Designing a minibinder against a Bacteroidota OmpH protein

The target is an OmpH family outer membrane protein from Bacteroidota, possibly a single domain of it.

Target sequence: MKHLKNLILAVICVFLSSLSAHAQSKVAHINTQELVESMPEMMSAKSELEKLAKTYETDIQAMATELQSKIKQYDAESSTKTDEENGKRLQEVQSMEQSIRQYQAQAQQDLQKKEIELLRPITEKAKDAILKVGNGQGFDYVLDSSQGQGVIMANGKDLLADVKSELGF

Starting minibinder: MKLAAKKARLIQLKKKLKMLEKKLEMAKKNGASKFKIFGPEFQQRNTEDEIEKAEAEIAEAEQ

The predicted pose of the binder on its target:
């Protein structure tokens, strides 16, 4: 009676322990910043943004050089021109400055818009691959282990290599 | 490190602005022509815009 009672208790304890193990969520992690930065499309996107930024920089520098040349010329000639002529010349250089400042603002806006347009399909592709790999391996959660995302320690399953393989690189 | 670079750039921009303000004050005091003043004034306005943008970028990064 006493030995059978102890055996039944031991079996129940083993059974209850295995139930607890089966109730655990499966959690993986991935550094999404590292994933995106290694994608070939990201390298192409960075190159395209650099090219556009260089074009704007070149245009703005040319406009500023022309403005500086006009200022130098008009200063040198100012003592030989009427107040009316110098007033019109001052209005001209003020208008040139306004054009440069408007172009600078447009360039900044265009670069920001272009970055969003280029990044959107990249981040969507990365997300879809993470979901496919995570679901295919039976995870309930995949945490973003990038800096500043609230994950302090990530010693569990890291999906980065598998997601890179899914994406073909 | 990226935040530190943004703060270093802000310091350099503020230093440039102070230099431009002194240059303009001296030029106006010496009776420089409106054309000779216009160039540094343009640089001052650009530097002020860059400072505003840099401060906004730092504020966003510190959130």

No experiment stands behind the structures or binding outcomes here; all are computed predictions.

Does predicted binding go up, go down or stay flat when the binder takes K36Y and N46D together? It stays about flat. Both positions are on the binder's second helix. K36 rests against the target's D75, which the tyrosine only grazes, and position 46 just brushes the target's R101 and Q104 as either asparagine or aspartate. An acid near an arginine might seem attractive, but no salt bridge forms. The starting design remains the incumbent, the best design so far and the base for the next variant.

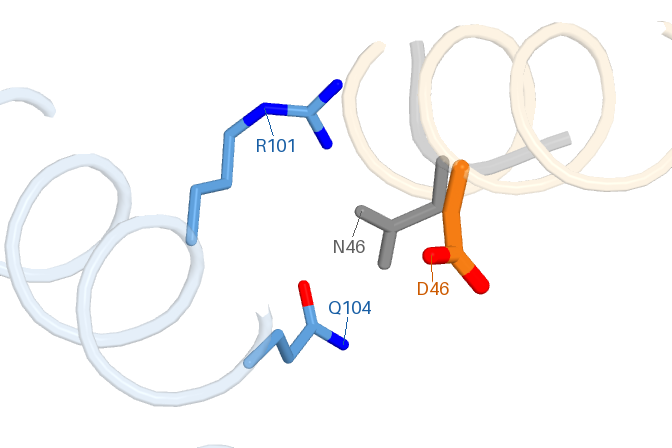
N46D beside the target's R101 and Q104, with the old side chain in gray, the new one in orange and target residues in blue. Here and below, any dashes link polar atoms that lie close in one sampled model; the text goes by what most predictions agree on, which may be fewer bonds.

Is the pair F35L and G39Q expected to enhance or reduce affinity? It is expected to do neither. F35, near the start of the second helix, nestles among the target's Y74, D75, S78, N86, R89 and L90. The smaller leucine keeps only Y74 and L90, and the binder's loop residue S33 loses its hydrogen bond to the target's D75. Meanwhile, Q39 lies against the target's I71, which glycine hardly reached. Gain and loss may cancel, or leucine may simply preserve the hydrophobic contacts that matter most. Neither mutation is kept.

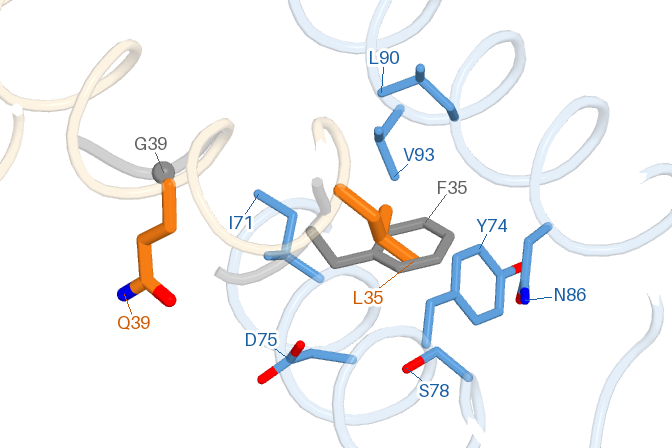
F35L and G39Q with target residues including I71, Y74 and L90.

Does R45Q do anything to binding? Yes, it is predicted to weaken it greatly. The binder's R45, midway along the second helix, forms a salt bridge with the target's E97, although it also sits near the like charge of the target's R101. With glutamine, the binder can no longer be placed reliably on the target. A neutral side chain would remove both attraction and repulsion, so the result suggests that the bridge is worth more than the repulsion costs. R45 stays.

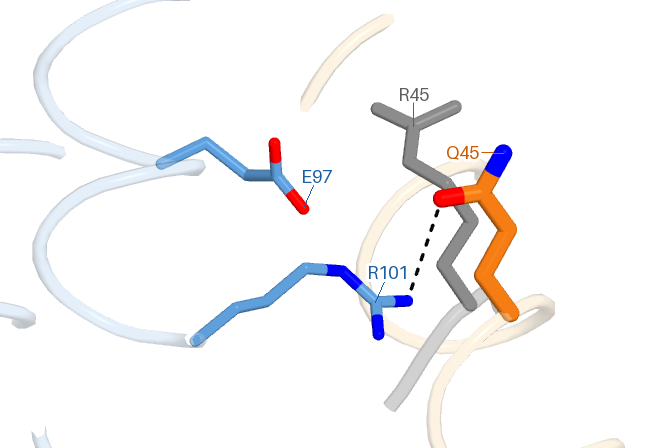
R45Q with the target's E97 and R101.

Are F35Y and G39A tolerated together without loss of affinity? No, much of the predicted affinity is lost. The incumbent has F35 in its pocket by the target's Y74 and L90, and G39 at the edge of the target's I71, but the variant has no dependable binding mode to compare. Since the larger glutamine was accommodated at 39, suspicion falls on the tyrosine, whose hydroxyl may crowd the pocket. The pairing leaves that unproven, and both mutations are dropped.

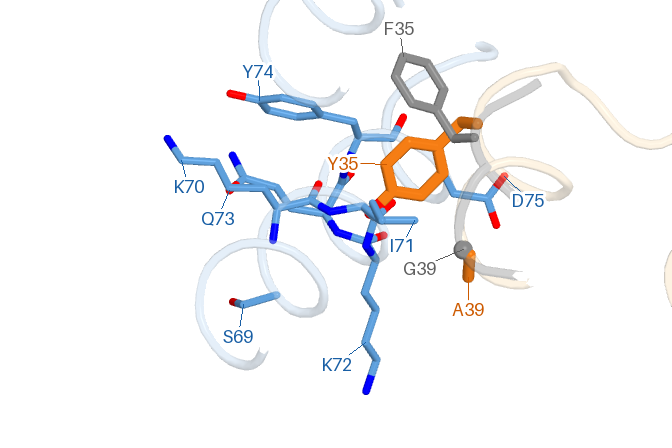
F35Y and G39A, laid onto the earlier design's pose, with the target's stretch from S69 to D75.

Do F38H and F42V strengthen or weaken the complex? In the prediction, they weaken it. These binder phenylalanines sit one helical turn apart, with F38 against the target's I71, V93, Q94 and E97, and F42 against its L67, E97 and I100. The variant's position on the target is uncertain. Histidine is more polar and valine much shorter, so either could cover this largely hydrophobic stretch less well, and their effects cannot be separated. The incumbent stands.

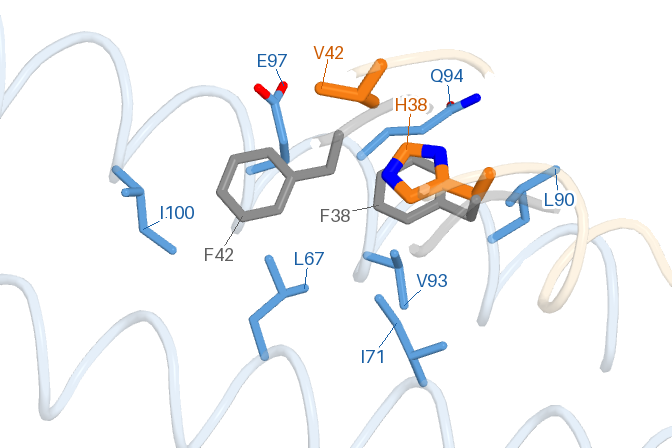
F38H and F42V with target residues including L67, I71, V93, E97 and I100.

Does F35H raise, lower or preserve binding to the target? It lowers modelled binding sharply. The phenylalanine's fit against the target's Y74, L90 and their neighbors gives way to a complex with no settled arrangement. This time position 35 alone is responsible. Histidine retains a flat ring but adds polar nitrogens, whereas the leucine variant held up with no ring at all, so hydrophobic character seems to count for more than aromaticity. F35 stays.

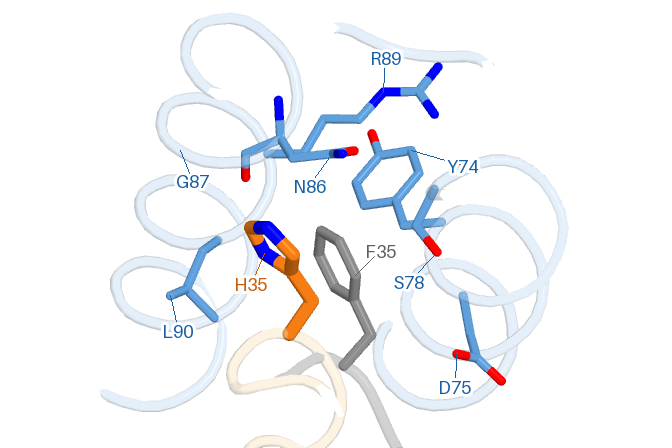
F35H, laid onto the earlier design's pose, with target residues including Y74, N86, R89 and L90.

Up, down or flat: where does R45K take predicted binding? Down, by a long way. Lysine preserves the positive charge that R45 offers the target's E97, yet no trustworthy bound structure emerges. Together with the glutamine result, this suggests a need for arginine itself, whose longer reach and flat guanidinium group can engage a carboxylate in ways lysine cannot. The mutation is discarded.

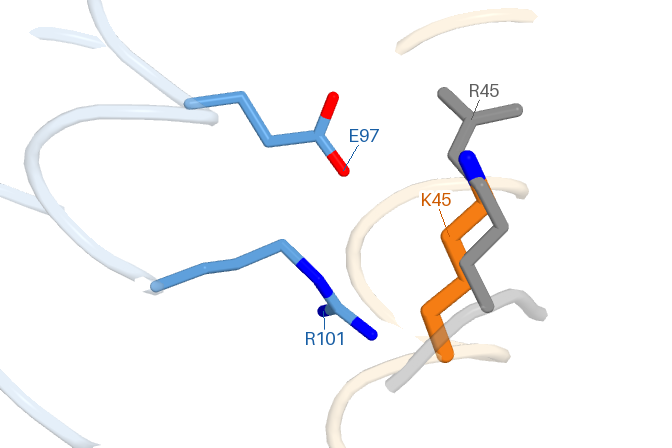
R45K with the target's E97 and R101.

Should F38Y be expected to enhance affinity or reduce it? It is expected to enhance it. The tyrosine keeps the phenylalanine's contacts with the target's I71, V93 and Q94, reaches L90 as well, and turns a simple contact with E97 into a hydrogen bond. Nearby, the binder's K36 gains a salt bridge with the target's D75. The likely advantage is that the ring still covers hydrophobic surface while the added hydroxyl finds a polar partner. The F38Y variant becomes the incumbent.

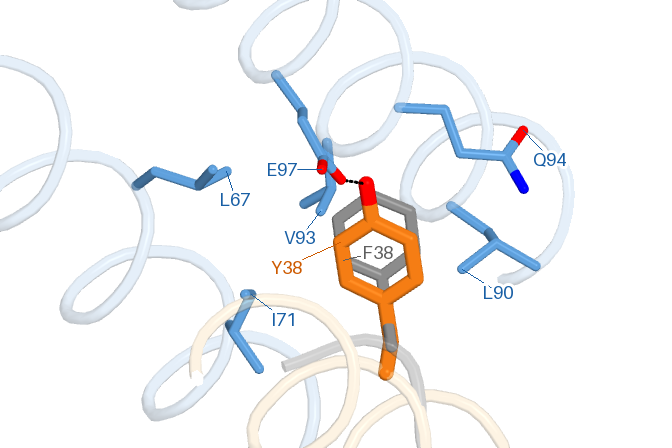
F38Y with the target's L67, I71, L90, V93, Q94 and E97.

Does K2S make any difference to binding? Not really, it is predicted to be neutral. Position 2 is at the start of the binder's first helix, and neither lysine nor serine has a lasting contact with the target. Removing a charge here leaves the interface with little to gain or lose, and the incumbent is unchanged.

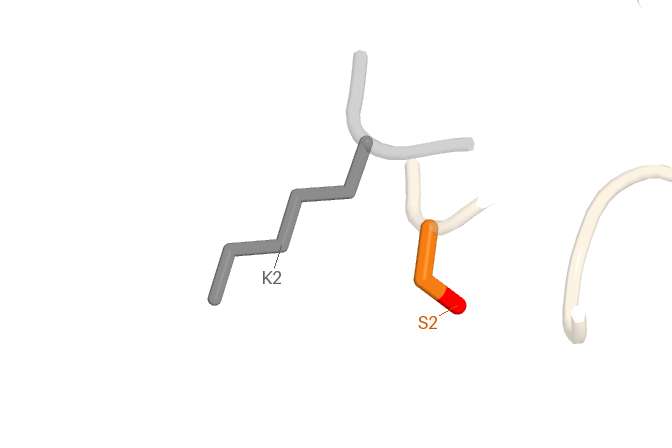
K2S, with no target residue near enough to draw.

Is E52A tolerated without a loss of affinity? Yes, with computed affinity about unchanged. E52 is on the second helix, which carries the interface, but it does not steadily engage the target, and neither does alanine. Alanine generally suits helices, but that brings no evident benefit here, so it is not carried forward.

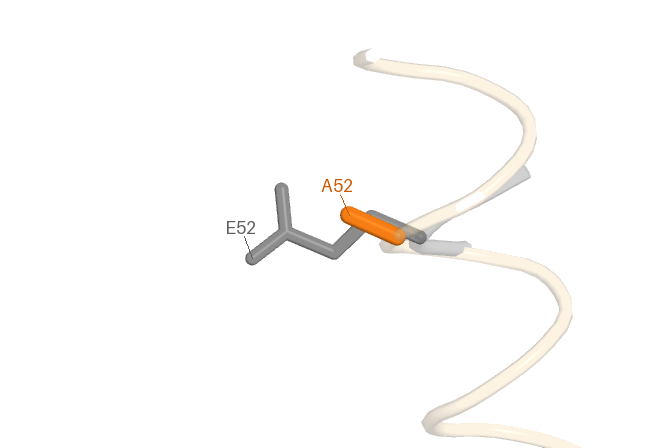
E52A, with no target residue close enough to show.

Does I11T strengthen or weaken the complex with the target? It is predicted to do neither. Isoleucine and the more polar threonine both stay clear of the target at this position in the first helix. Elsewhere, the binder's K36 loses its packing against the target's D75, an indirect shift with no obvious cause and no apparent cost. I11 is retained.

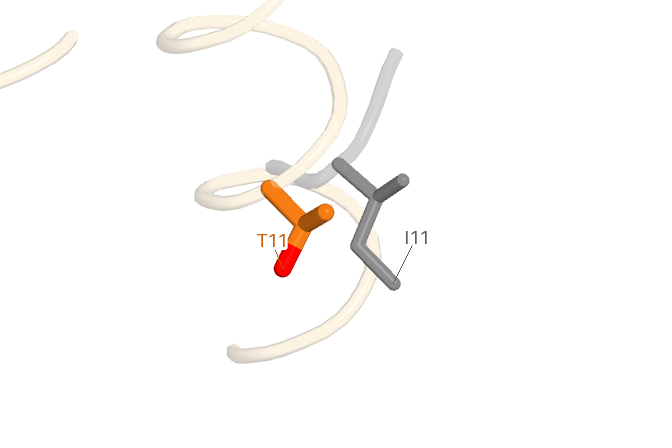
I11T, with no target residue within drawing range.

Will F35A raise, lower or preserve binding? It lowers predicted binding severely. Where phenylalanine fills the space between the target's Y74, L90 and surrounding residues, alanine offers only a methyl group, and the binder finds no reliable placement. Alanine is nonpolar, so the pocket appears to need bulk as well as hydrophobicity, with leucine perhaps supplying just enough. The incumbent keeps F35.

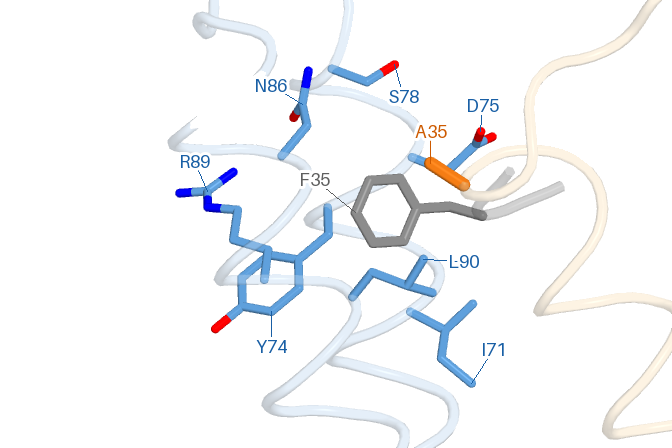
F35A with target residues including Y74, D75, R89 and L90.

With F35W and R45E together, is predicted binding up, down or flat? It is far down, and the bound arrangement is too uncertain to read contacts from. Tryptophan may be too large for the pocket F35 occupies by the target's Y74 and L90. Glutamate at 45 could complement the target's R101, but it would also put a negative charge by the target's E97, the arginine's salt bridge partner. Milder changes at 45 were already very costly, so this variant says little about tryptophan alone. Neither mutation is adopted.

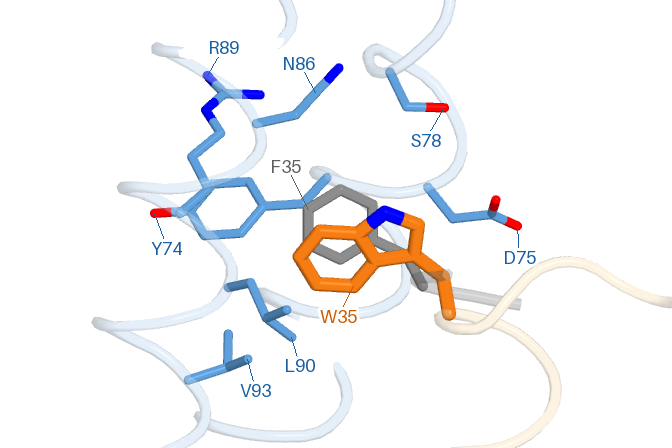
F35W with target residues including Y74, R89, L90 and V93.

Is the combination of N46F and D49G expected to enhance or reduce affinity? It is expected to enhance it greatly. On the second helix, N46 only skims the target's R101, whereas phenylalanine settles against its I60, Q61 and A64. Glycine at 49 gives up the aspartate's salt bridge with R101 and makes no steady contact of its own, while the binder's E50 gains a hydrogen bond to the target's Q61. Covering a new hydrophobic patch plausibly outweighs the lost bridge, though glycine may also help by making room, and no variant separates the two. Both mutations join F38Y in the new incumbent.

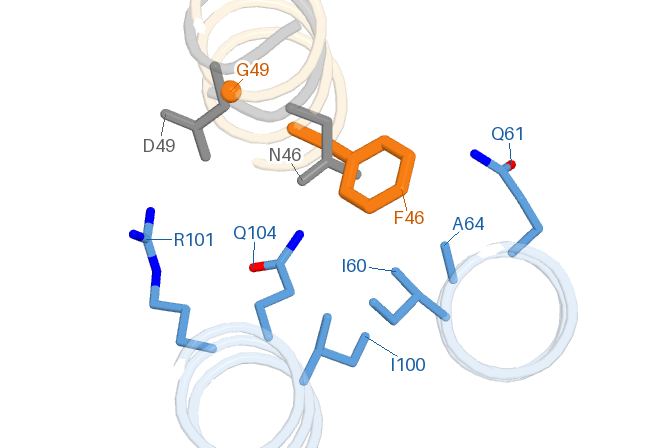
N46F and D49G with the target's I60, Q61, A64, I100, R101 and Q104.

Does M26R affect binding at all? Not appreciably, according to the prediction. This position in the binder's first helix has no persistent contact with the target as methionine or as arginine, so the added charge finds no partner there. The incumbent carries on with M26.

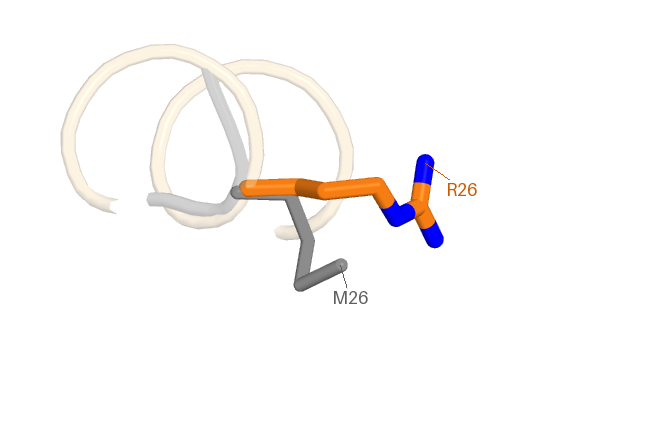
M26R, with no target residue close enough to appear.

Can the binder tolerate F42L and E50T without losing affinity? No, the predicted loss is large. In the incumbent, F42 spans the target's A64, L67, Q68, E97 and I100, but leucine holds only L67 and E97. Threonine at 50 loses the hydrogen bond to the target's Q61, and the binder's F46 comes away from the target's I60 and Q61. The shorter side chains seem to loosen this whole end of the interface, although the blame cannot be assigned to either one. Both are rejected.

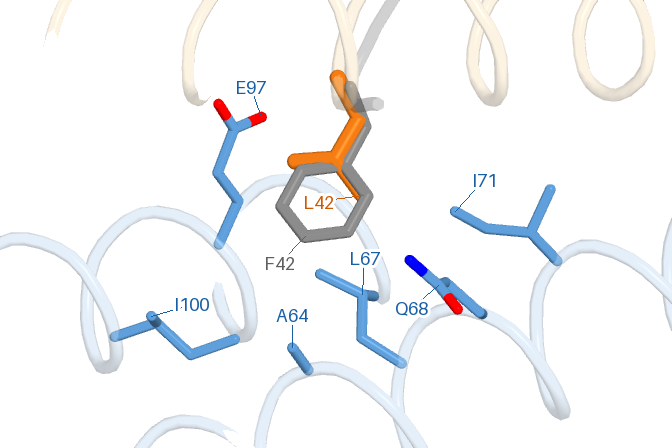
F42L with the target's A64, L67, Q68, I71, E97 and I100.

The best design overall therefore carries F38Y, N46F and D49G. It is predicted to bind far better than the starting design, with a confidently modelled interface.

Final sequence: MKLAAKKARLIQLKKKLKMLEKKLEMAKKNGASKFKIYGPEFQQRFTEGEIEKAEAEIAEAEQ

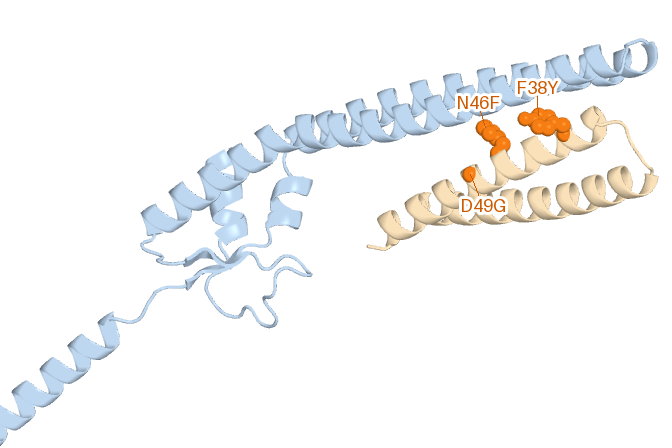
The final complex, with the target in pale blue, the binder in pale orange and the side chains that differ from the start as orange spheres.

For this helical site on the target, the predictions favor a row of aromatic side chains along the binder's second helix. Position 35 wants a sizable nonpolar residue against the target's Y74 and L90. Phenylalanine serves, and leucine passes alongside G39Q, but alanine and histidine should be avoided, and tyrosine and tryptophan are suspect, having fared badly in pairs. Position 38 favors tyrosine, which covers the target's I71, L90 and V93 while hydrogen bonding to its E97. Position 42 is best left as phenylalanine over the target's L67 and I100, since both variants that shrank it lost ground, each with a second mutation. Phenylalanine at 46, paired with glycine at 49, extends the row to the target's I60, Q61 and A64.

Among the polar contacts, the predictions most clearly favor arginine at 45 facing the target's E97, where even lysine is no substitute. The binder's S33 and K36 engage the target's D75 and seem more forgiving, while its Q43 meets the target's Q68 and its E50 bonds to the target's Q61. The salt bridge from position 49 to the target's R101 can be given up when F46 comes in, and the mutations tried away from the interface, at 2, 11, 26 and 52, offer no predicted gain.